A histidine in a loop of the target, a DUF4232 domain-containing protein from Methylobacterium, sat against several residues of a 93-residue helical minibinder. All structures here were computed, as was every verdict on whether a change helped or hurt binding; nothing was measured.

Target: MRRIRTSRPAAAFLAAGLIVTCATPTRADAALVLRETRLHTPPDSHEPQRAMVNLRNTGPDLATNVTVLCTFTGAGGAVLDTQQASVPEVVGLADVQAETIYYGWPRASGATCRLAEPH

Starting binder: QQRRRRRQRRMRRRTFRFLRRYGSRRVILRFVRELRRVARDNPYVQYNLDKLERKRGGYTDQDIEMLAEFIAGDEKFQRFFRRFVRRVLRERQ

This is the structural model for those sequences.
């Protein structure tokens, strides 16, 4: 007597895996690109340094509530401070400038910036 | 202009040397408190002077460099510094 034991492939297998669920739209902030970061040191020493950034929205949709995080570094790369700026809106396909202010001392030798995670 | 920058560098060095030579903790605290009043309209200078006023222990060469840079950067602060120097030297005679 033989019983058939065809395993149903549970095929499911695939379907499930598939759900891969692509994630994510949340990665849609990939439409925002940080083009340039520049550390501005004012000629007058009683004024603060700033990190200036250019952002580009490469997609067609409005981006809102954008946060830029900048890390200010001293000689040898030591982190001096981290500052952030909010950019309320970046229109689709537009370029926008933002800046953060370093209030501390000693003077920074460099600054690097990135886009923060979505709020 | 280049001439202005040379004057600023000279003032920075002069301020640094003076505070390094004559700046006991008490003298530097007095300098910080008085400069705060002169710099009432400068939040950046205010922020950093506030930190110095709250600092425990002695003042480092980095602290003195910061004060010298602030003095060199603004003519109003330079006038304050010259008056402060005259007072301190008079008191020591």
């Amino acid at each position: 007597m033989r019983r058939i034991r065809t395993s149903r492939p549970a095929a499911a297998f695939l379907a499930a895996g598939l759900i891969v669920t692509c994630a994510t739209p949340t990665r849609a902030d990939a439409a925002l690109v940080l083009r340039e970061t520049r550390l501005h040191t004012p000629p007058d020493s009683h004024e603060p340094q700033r990190a200036m950034v250019n952002l580009r929205n490469t997609g067609p949709d409005l981006a809102t509530n954008v946060t830029v995080l900048c890390t200010f570094t001293g000689a040898g790369g030591a982190v001096l401070d981290t500052q952030q700026a909010s950019v309320p809106e970046v229109v689709g396909l537009a370029d926008v400038q933002a800046e953060t202010i370093y209030y501390g001392w000693p003077r920074a030798s460099g600054a690097t910036c990135r886009l923060a995670e979505p709020h | 202009q280049q001439r202005r920058r040379r004057r600023q560098r000279r003032m920075r060095r002069r301020t640094f040397r003076f505070l390094r030579r004559y700046g006991s903790r008490r003298v530097i605290l007095r300098f910080v408190r008085e400069l705060r009043r002169v710099a009432r309209d400068n939040p950046y200078v205010q922020y950093n002077l506030d930190k110095l006023e709250r600092k425990r222990g002695g003042y480092t060469d980095q602290d003195i460099e910061m004060l010298a840079e602030f003095i060199a950067g603004d003519e109003k602060f330079q006038r304050f510094f010259r008056r402060f120097v005259r007072r301190v030297l008079r008191e020591r005679q």

That histidine, H46, belonged to the target loop from D44 to P48, and a second loop, Y102 to R107, completed the site. The binder met both with helices 3 and 4, while helix 1 reached the target's D44. Each trial changed the parent, meaning the best binder up to that point.

In trial 1, M66V was predicted to be very unfavorable for binding. M66, in helix 4, had rested against the target's W105, and the variant could not be placed reliably on the target. A short, branched valine probably could not match methionine's reach to the indole ring.

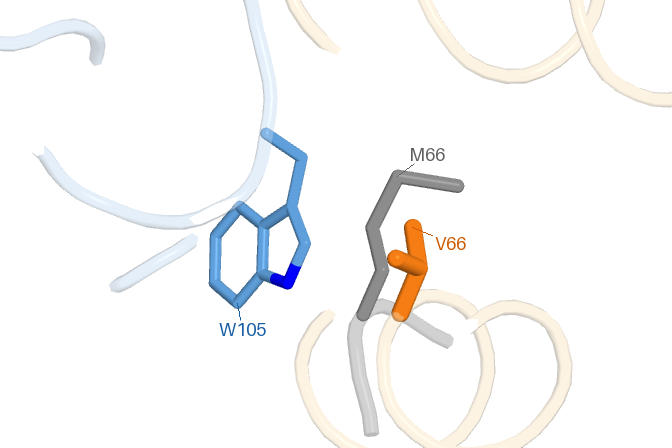
M66V beside the target's W105, with the old side chain in gray, the new one in orange and target residues in blue. Only one of the repeated predictions is pictured each time, with dashes for its possible hydrogen bonds; the description keeps to bonds found in a majority of the models.

The modeled complex in trial 2 suggested that Y44F tightened binding. This helix 3 ring stayed against the target's H46, E47, P48 and Y103, gave up a hydrogen bond to R107 and gained contact with W105. Nonpolar contact apparently served better here than the hydroxyl had. Y44F was carried forward.

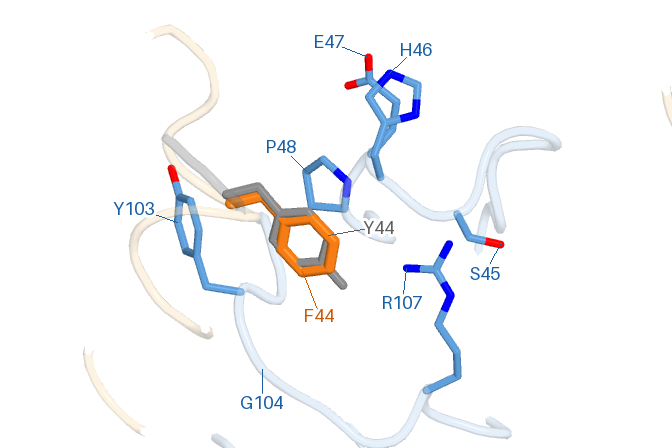
Y44F among the target's H46, E47, P48, Y103 and R107.

Introduced in trial 3, R3Q produced no net change in predicted binding. Neither side chain at this helix 1 position held on to the target. The binder's Q62 lost touch with the target's P106, at no evident cost, and the parent stayed.

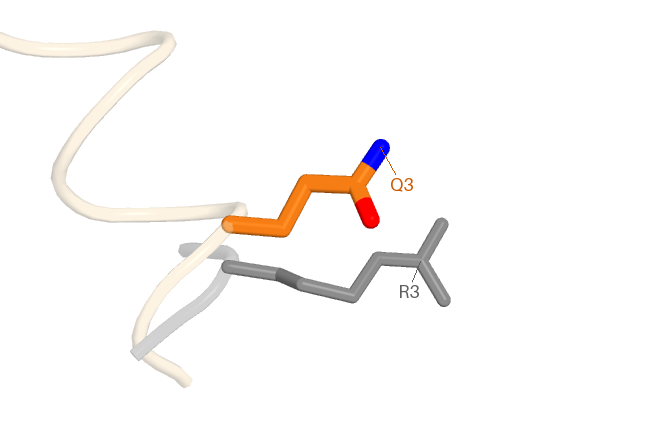
R3Q, with no target residue near enough to draw.

In the F70Y variant of trial 4, the computed association was far weaker than in the parent. F70, in helix 4, had lain against the target's W105, and with tyrosine no dependable complex emerged. The added hydroxyl may have found neither room nor a polar partner.

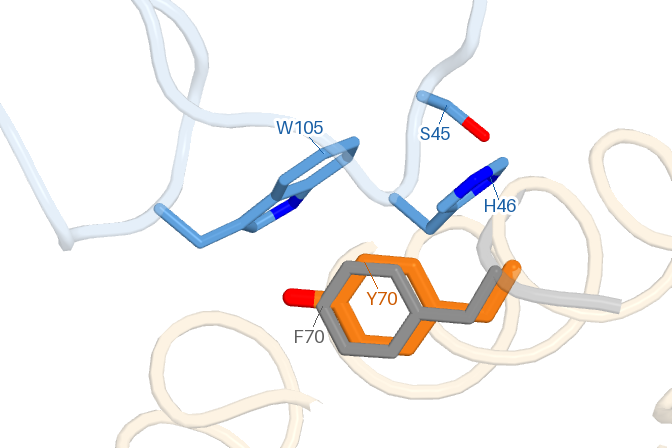
F70Y near the target's S45, H46 and W105.

Trial 5, G73S, was a probable improvement in the model. The helix 4 glycine had offered only a backbone hydrogen bond to the target's H46. Serine kept it, added hydrogen bonds to the histidine's backbone and side chain, and nestled against D44 and S45. The binder's F70 also reached the target's S45, though Q8 lost its hydrogen bond to D44. A small hydroxyl seemed well suited to this close approach, and G73S joined the parent.

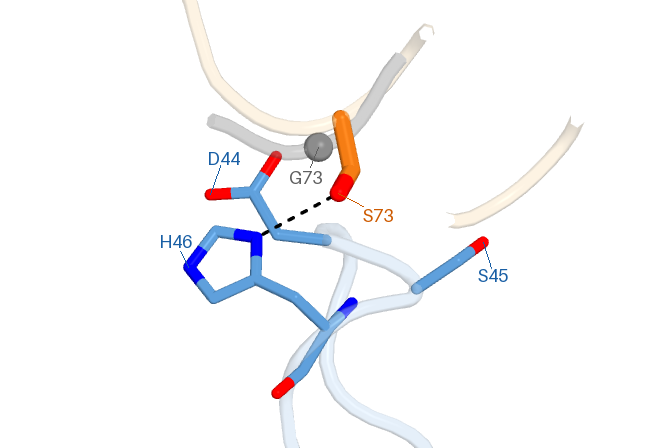
G73S beside the target's D44, S45 and H46.

With D50N in trial 6, the binder was predicted to match the parent. This helix 3 position made no lasting contact with the target, charged or neutral, and the change was not kept.

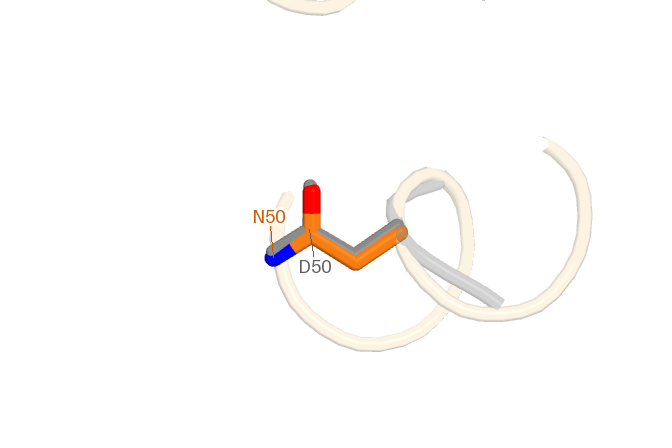
D50N, with no target residue within drawing range.

Trial 7 combined Q8E, F44L, E69R and S73Y, which were computed to be very unfavorable, leaving no trustworthy complex. Q8E put a negative charge near the target's D44, F44L removed the ring spanning both loops, E69R reversed the charge of a hydrogen-bond partner of the target's S45, and S73Y put bulk beside its H46. Any of these could have contributed.

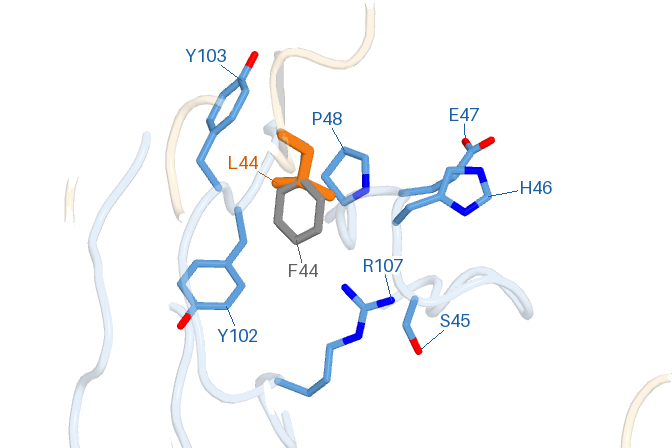
F44L, with the variant laid onto the earlier design's pose, near the target's H46, E47, P48 and Y103.

In trial 8, modeling suggested that F77Y loosened binding. Both rings, in helix 5, touched the target's H46, but the tyrosine added no hydrogen bond, and the binder's S73 lost contact with the target's D44. An unpaired hydroxyl may have been the cost. F77 stayed.

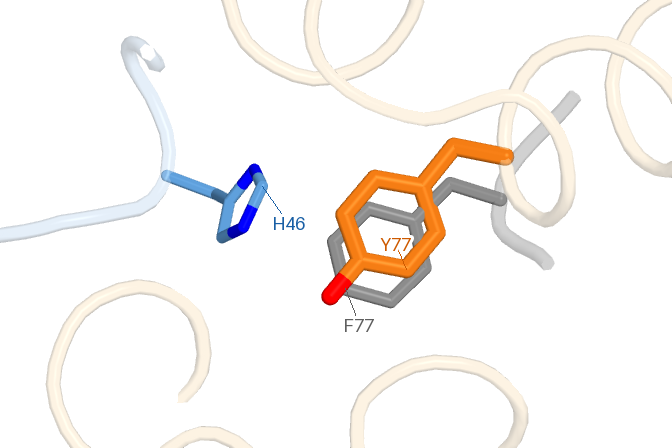
F77Y next to the target's H46.

Introduced together in trial 9, D50N, G58P, A72G and D74N produced a predicted gain in binding. Only position 74, in the loop after helix 4, touched the target: aspartate had leaned on H46, and asparagine also hydrogen-bonded to it. The binder's Q8 regained its hydrogen bond to the target's D44. The new amide was a plausible cause, and D50N alone had been neutral, but no variant isolated D74N, G58P or A72G. All four changes were carried forward.

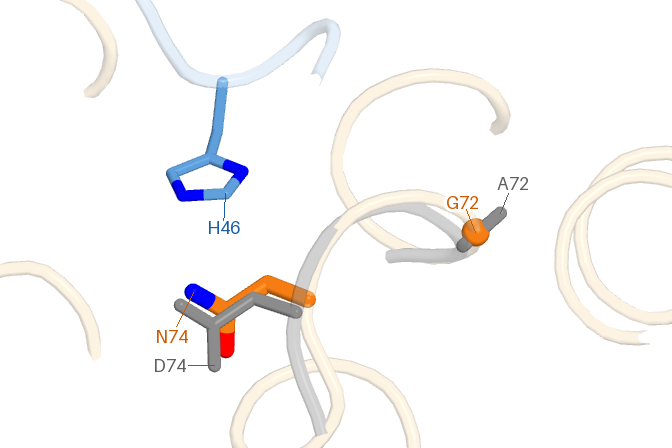
D74N and A72G, shown with the target's H46.

In the S73F variant of trial 10, the modeled association was far weaker than in the parent. The ring lay against the target's P43 and D44, and serine's hydrogen bonds to H46 were gone. The binder's R4 and Q8 also let go of the target's D44, and E69 lost its hydrogen bond to S45. New contacts from the binder's N48 and F70 did not compensate. The ring was probably too large for this spot.

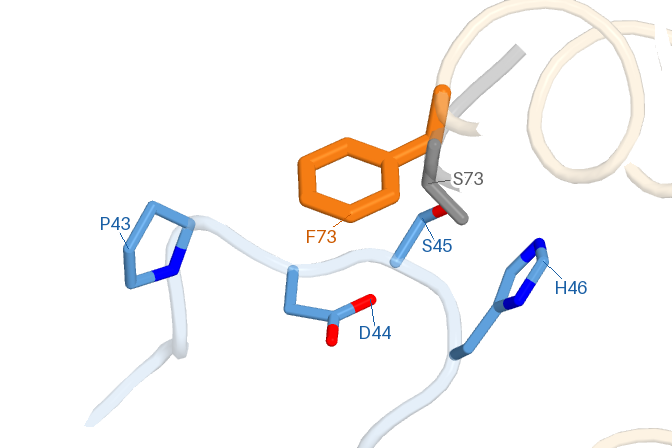
S73F against the target's P43, D44, S45 and H46.

Trial 11, F44R, was a probable wash by computation. Arginine kept the contacts with the target's H46, E47, P48 and Y103, and hydrogen-bonded to the backbone of S45, Y103 and G104. However, it lost W105 and brought a positive charge near R107, while the binder's N42 lost its hydrogen bond to the target's H46 backbone. Gains and losses seemed to cancel, and F44 stayed.

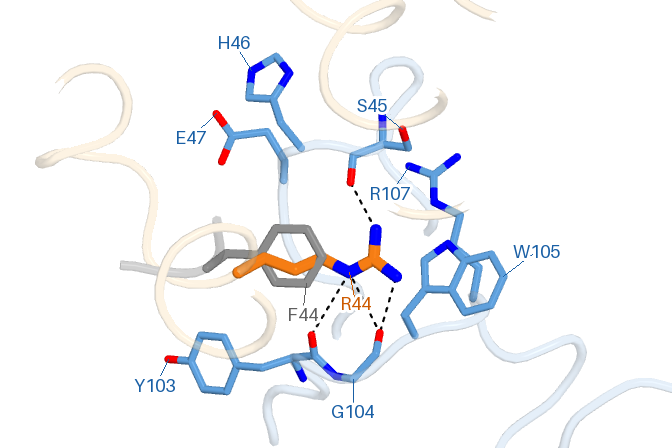
F44R among the target's S45, H46, Y103, G104 and R107.

With F44I in trial 12, the binder was expected to underperform the parent by a wide margin. Isoleucine still touched the target's H46, E47 and P48, but neither Y103 nor W105. The binder's R4, Q8 and N42 lost their polar links to the first loop, despite some added contact with the second. Tyrosine, phenylalanine and arginine had all reached Y103, so length seemed to matter more than hydrophobicity alone.

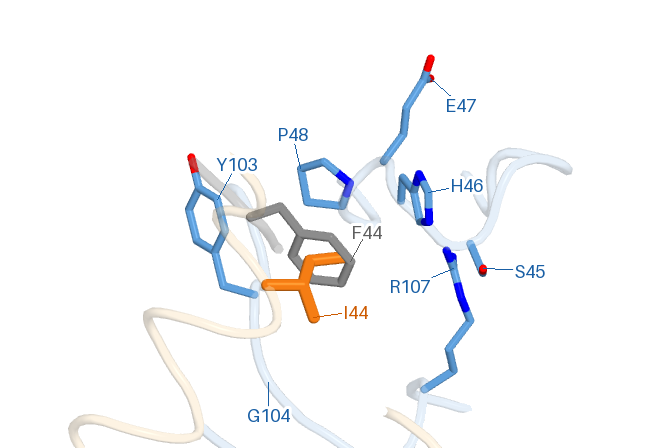
F44I near the target's H46, E47, P48 and Y103.

In trial 13, R4K, F44L, Y47L and M66G were predicted to be very unfavorable, and no credible bound arrangement was found. The set altered the salt-bridge partner of the target's D44 and shrank the side chains facing its Y103 and W105. Lost packing was a likely cause, but the blame could not be divided.

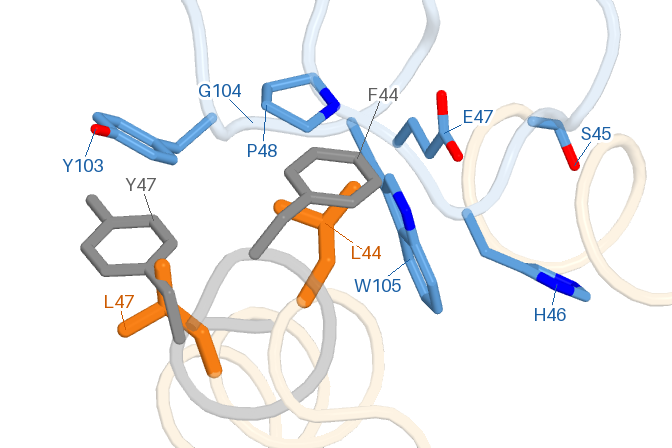
F44L and Y47L near the target's H46, P48, Y103 and W105.

The model in trial 14 suggested that I71V did not change binding. Although it sat in helix 4, neither side chain engaged the target. I71 was retained.

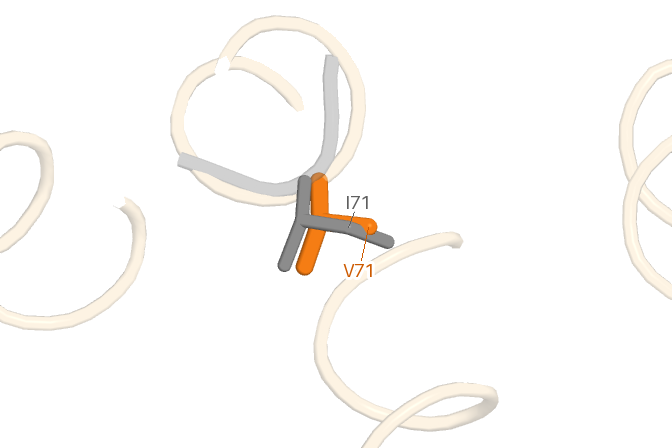
I71V, with no target residue close enough to show.

Introduced again in trial 15, now into a newer parent, R3Q produced no net change in computed binding. The position still had no stable contact with the target, and R3 stayed.

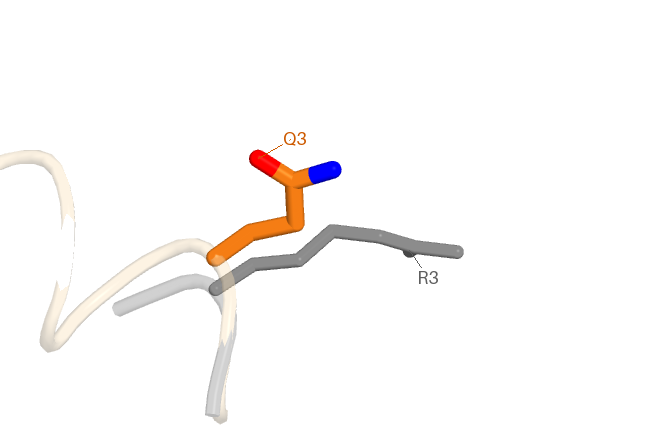
R3Q, with no target residue close enough to appear.

In the R4H variant of trial 16, predicted binding was about as strong as in the parent. The helix 1 salt bridge to the target's D44 vanished and histidine made no replacement contact, suggesting that this ion pair contributed little. The parent was unchanged.

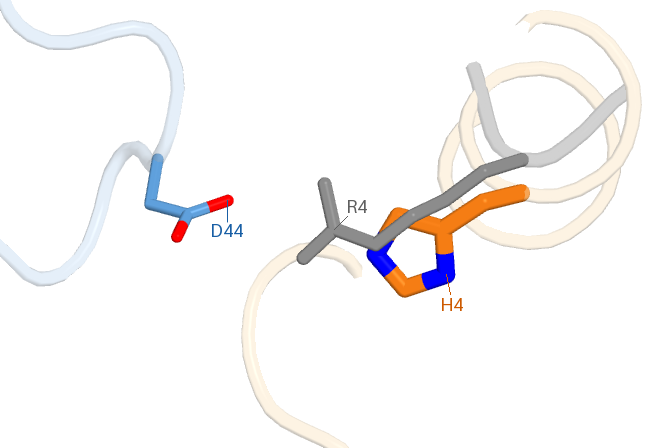
R4H near the target's D44.

Trial 17, with N42T, M66Q, E69K and F70W, was a probable large impairment in the model. T42, in the loop before helix 3, touched the target's H46 without asparagine's hydrogen bond. Q66 and W70 still met the target's W105, and K69 and W70 hydrogen-bonded to S45, but K69 no longer reached W105. The binder's F44 also lost W105, and S73 its hydrogen bond to the H46 backbone, while N48, L52 and Q62 gained contact with W105. The interface seemed to have shifted, with no single change identifiable as the cause.

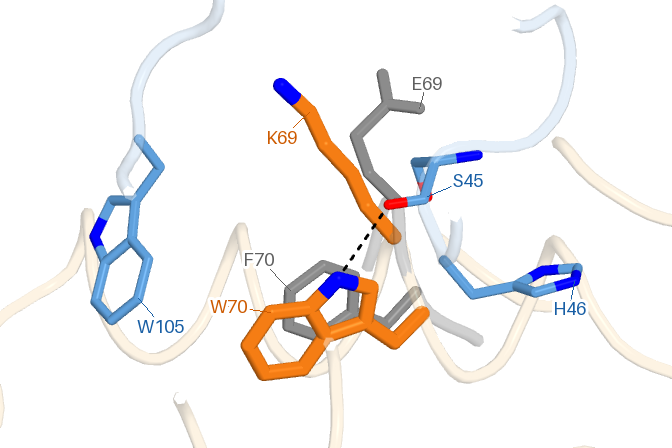
F70W and E69K beside the target's S45, H46 and W105.

The best design overall came from trial 9 and carried Y44F, D50N, G58P, A72G, G73S and D74N. Its interface was modeled with confidence, and its predicted binding was far better than that of the starting design.

Final binder: QQRRRRRQRRMRRRTFRFLRRYGSRRVILRFVRELRRVARDNPFVQYNLNKLERKRGPYTDQDIEMLAEFIGSNEKFQRFFRRFVRRVLRERQ

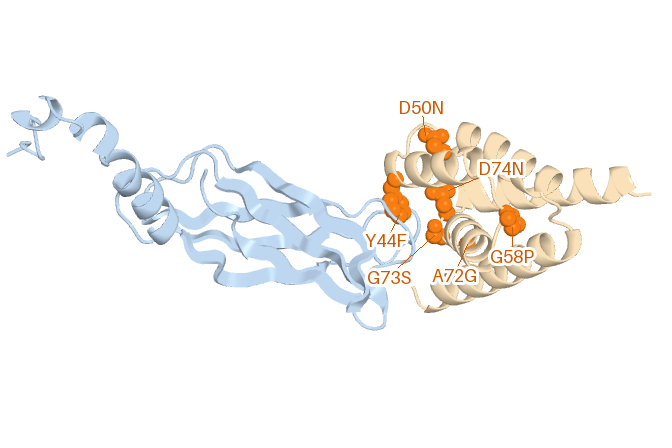
The final complex, with the target in pale blue, the binder in pale orange and side chains that differ from the start as orange spheres.

The predictions favored a binder that surrounded the target's H46 with compact hydrogen-bonding groups and covered its Y103 and W105 with long or aromatic side chains. Around H46, that meant serine at binder position 73 and phenylalanine at 77, with asparagines at 42 and 74, neither tested alone. Position 44 needed to span both loops, which phenylalanine did well and arginine about equally. Against W105, methionine at 66 and phenylalanine at 70 were preferred. The binder's Y47 and N48 held the target's Y103, and E69 its S45, though their individual worth was unresolved.

The changes to avoid, by the same predictions, were short branched residues at 44 or 66, a bulky ring at 73, and tyrosine in place of phenylalanine at 44, 70 or 77. Binder positions 3, 50 and 71 tolerated the changes tried, and the salt bridge from R4 to the target's D44 appeared dispensable.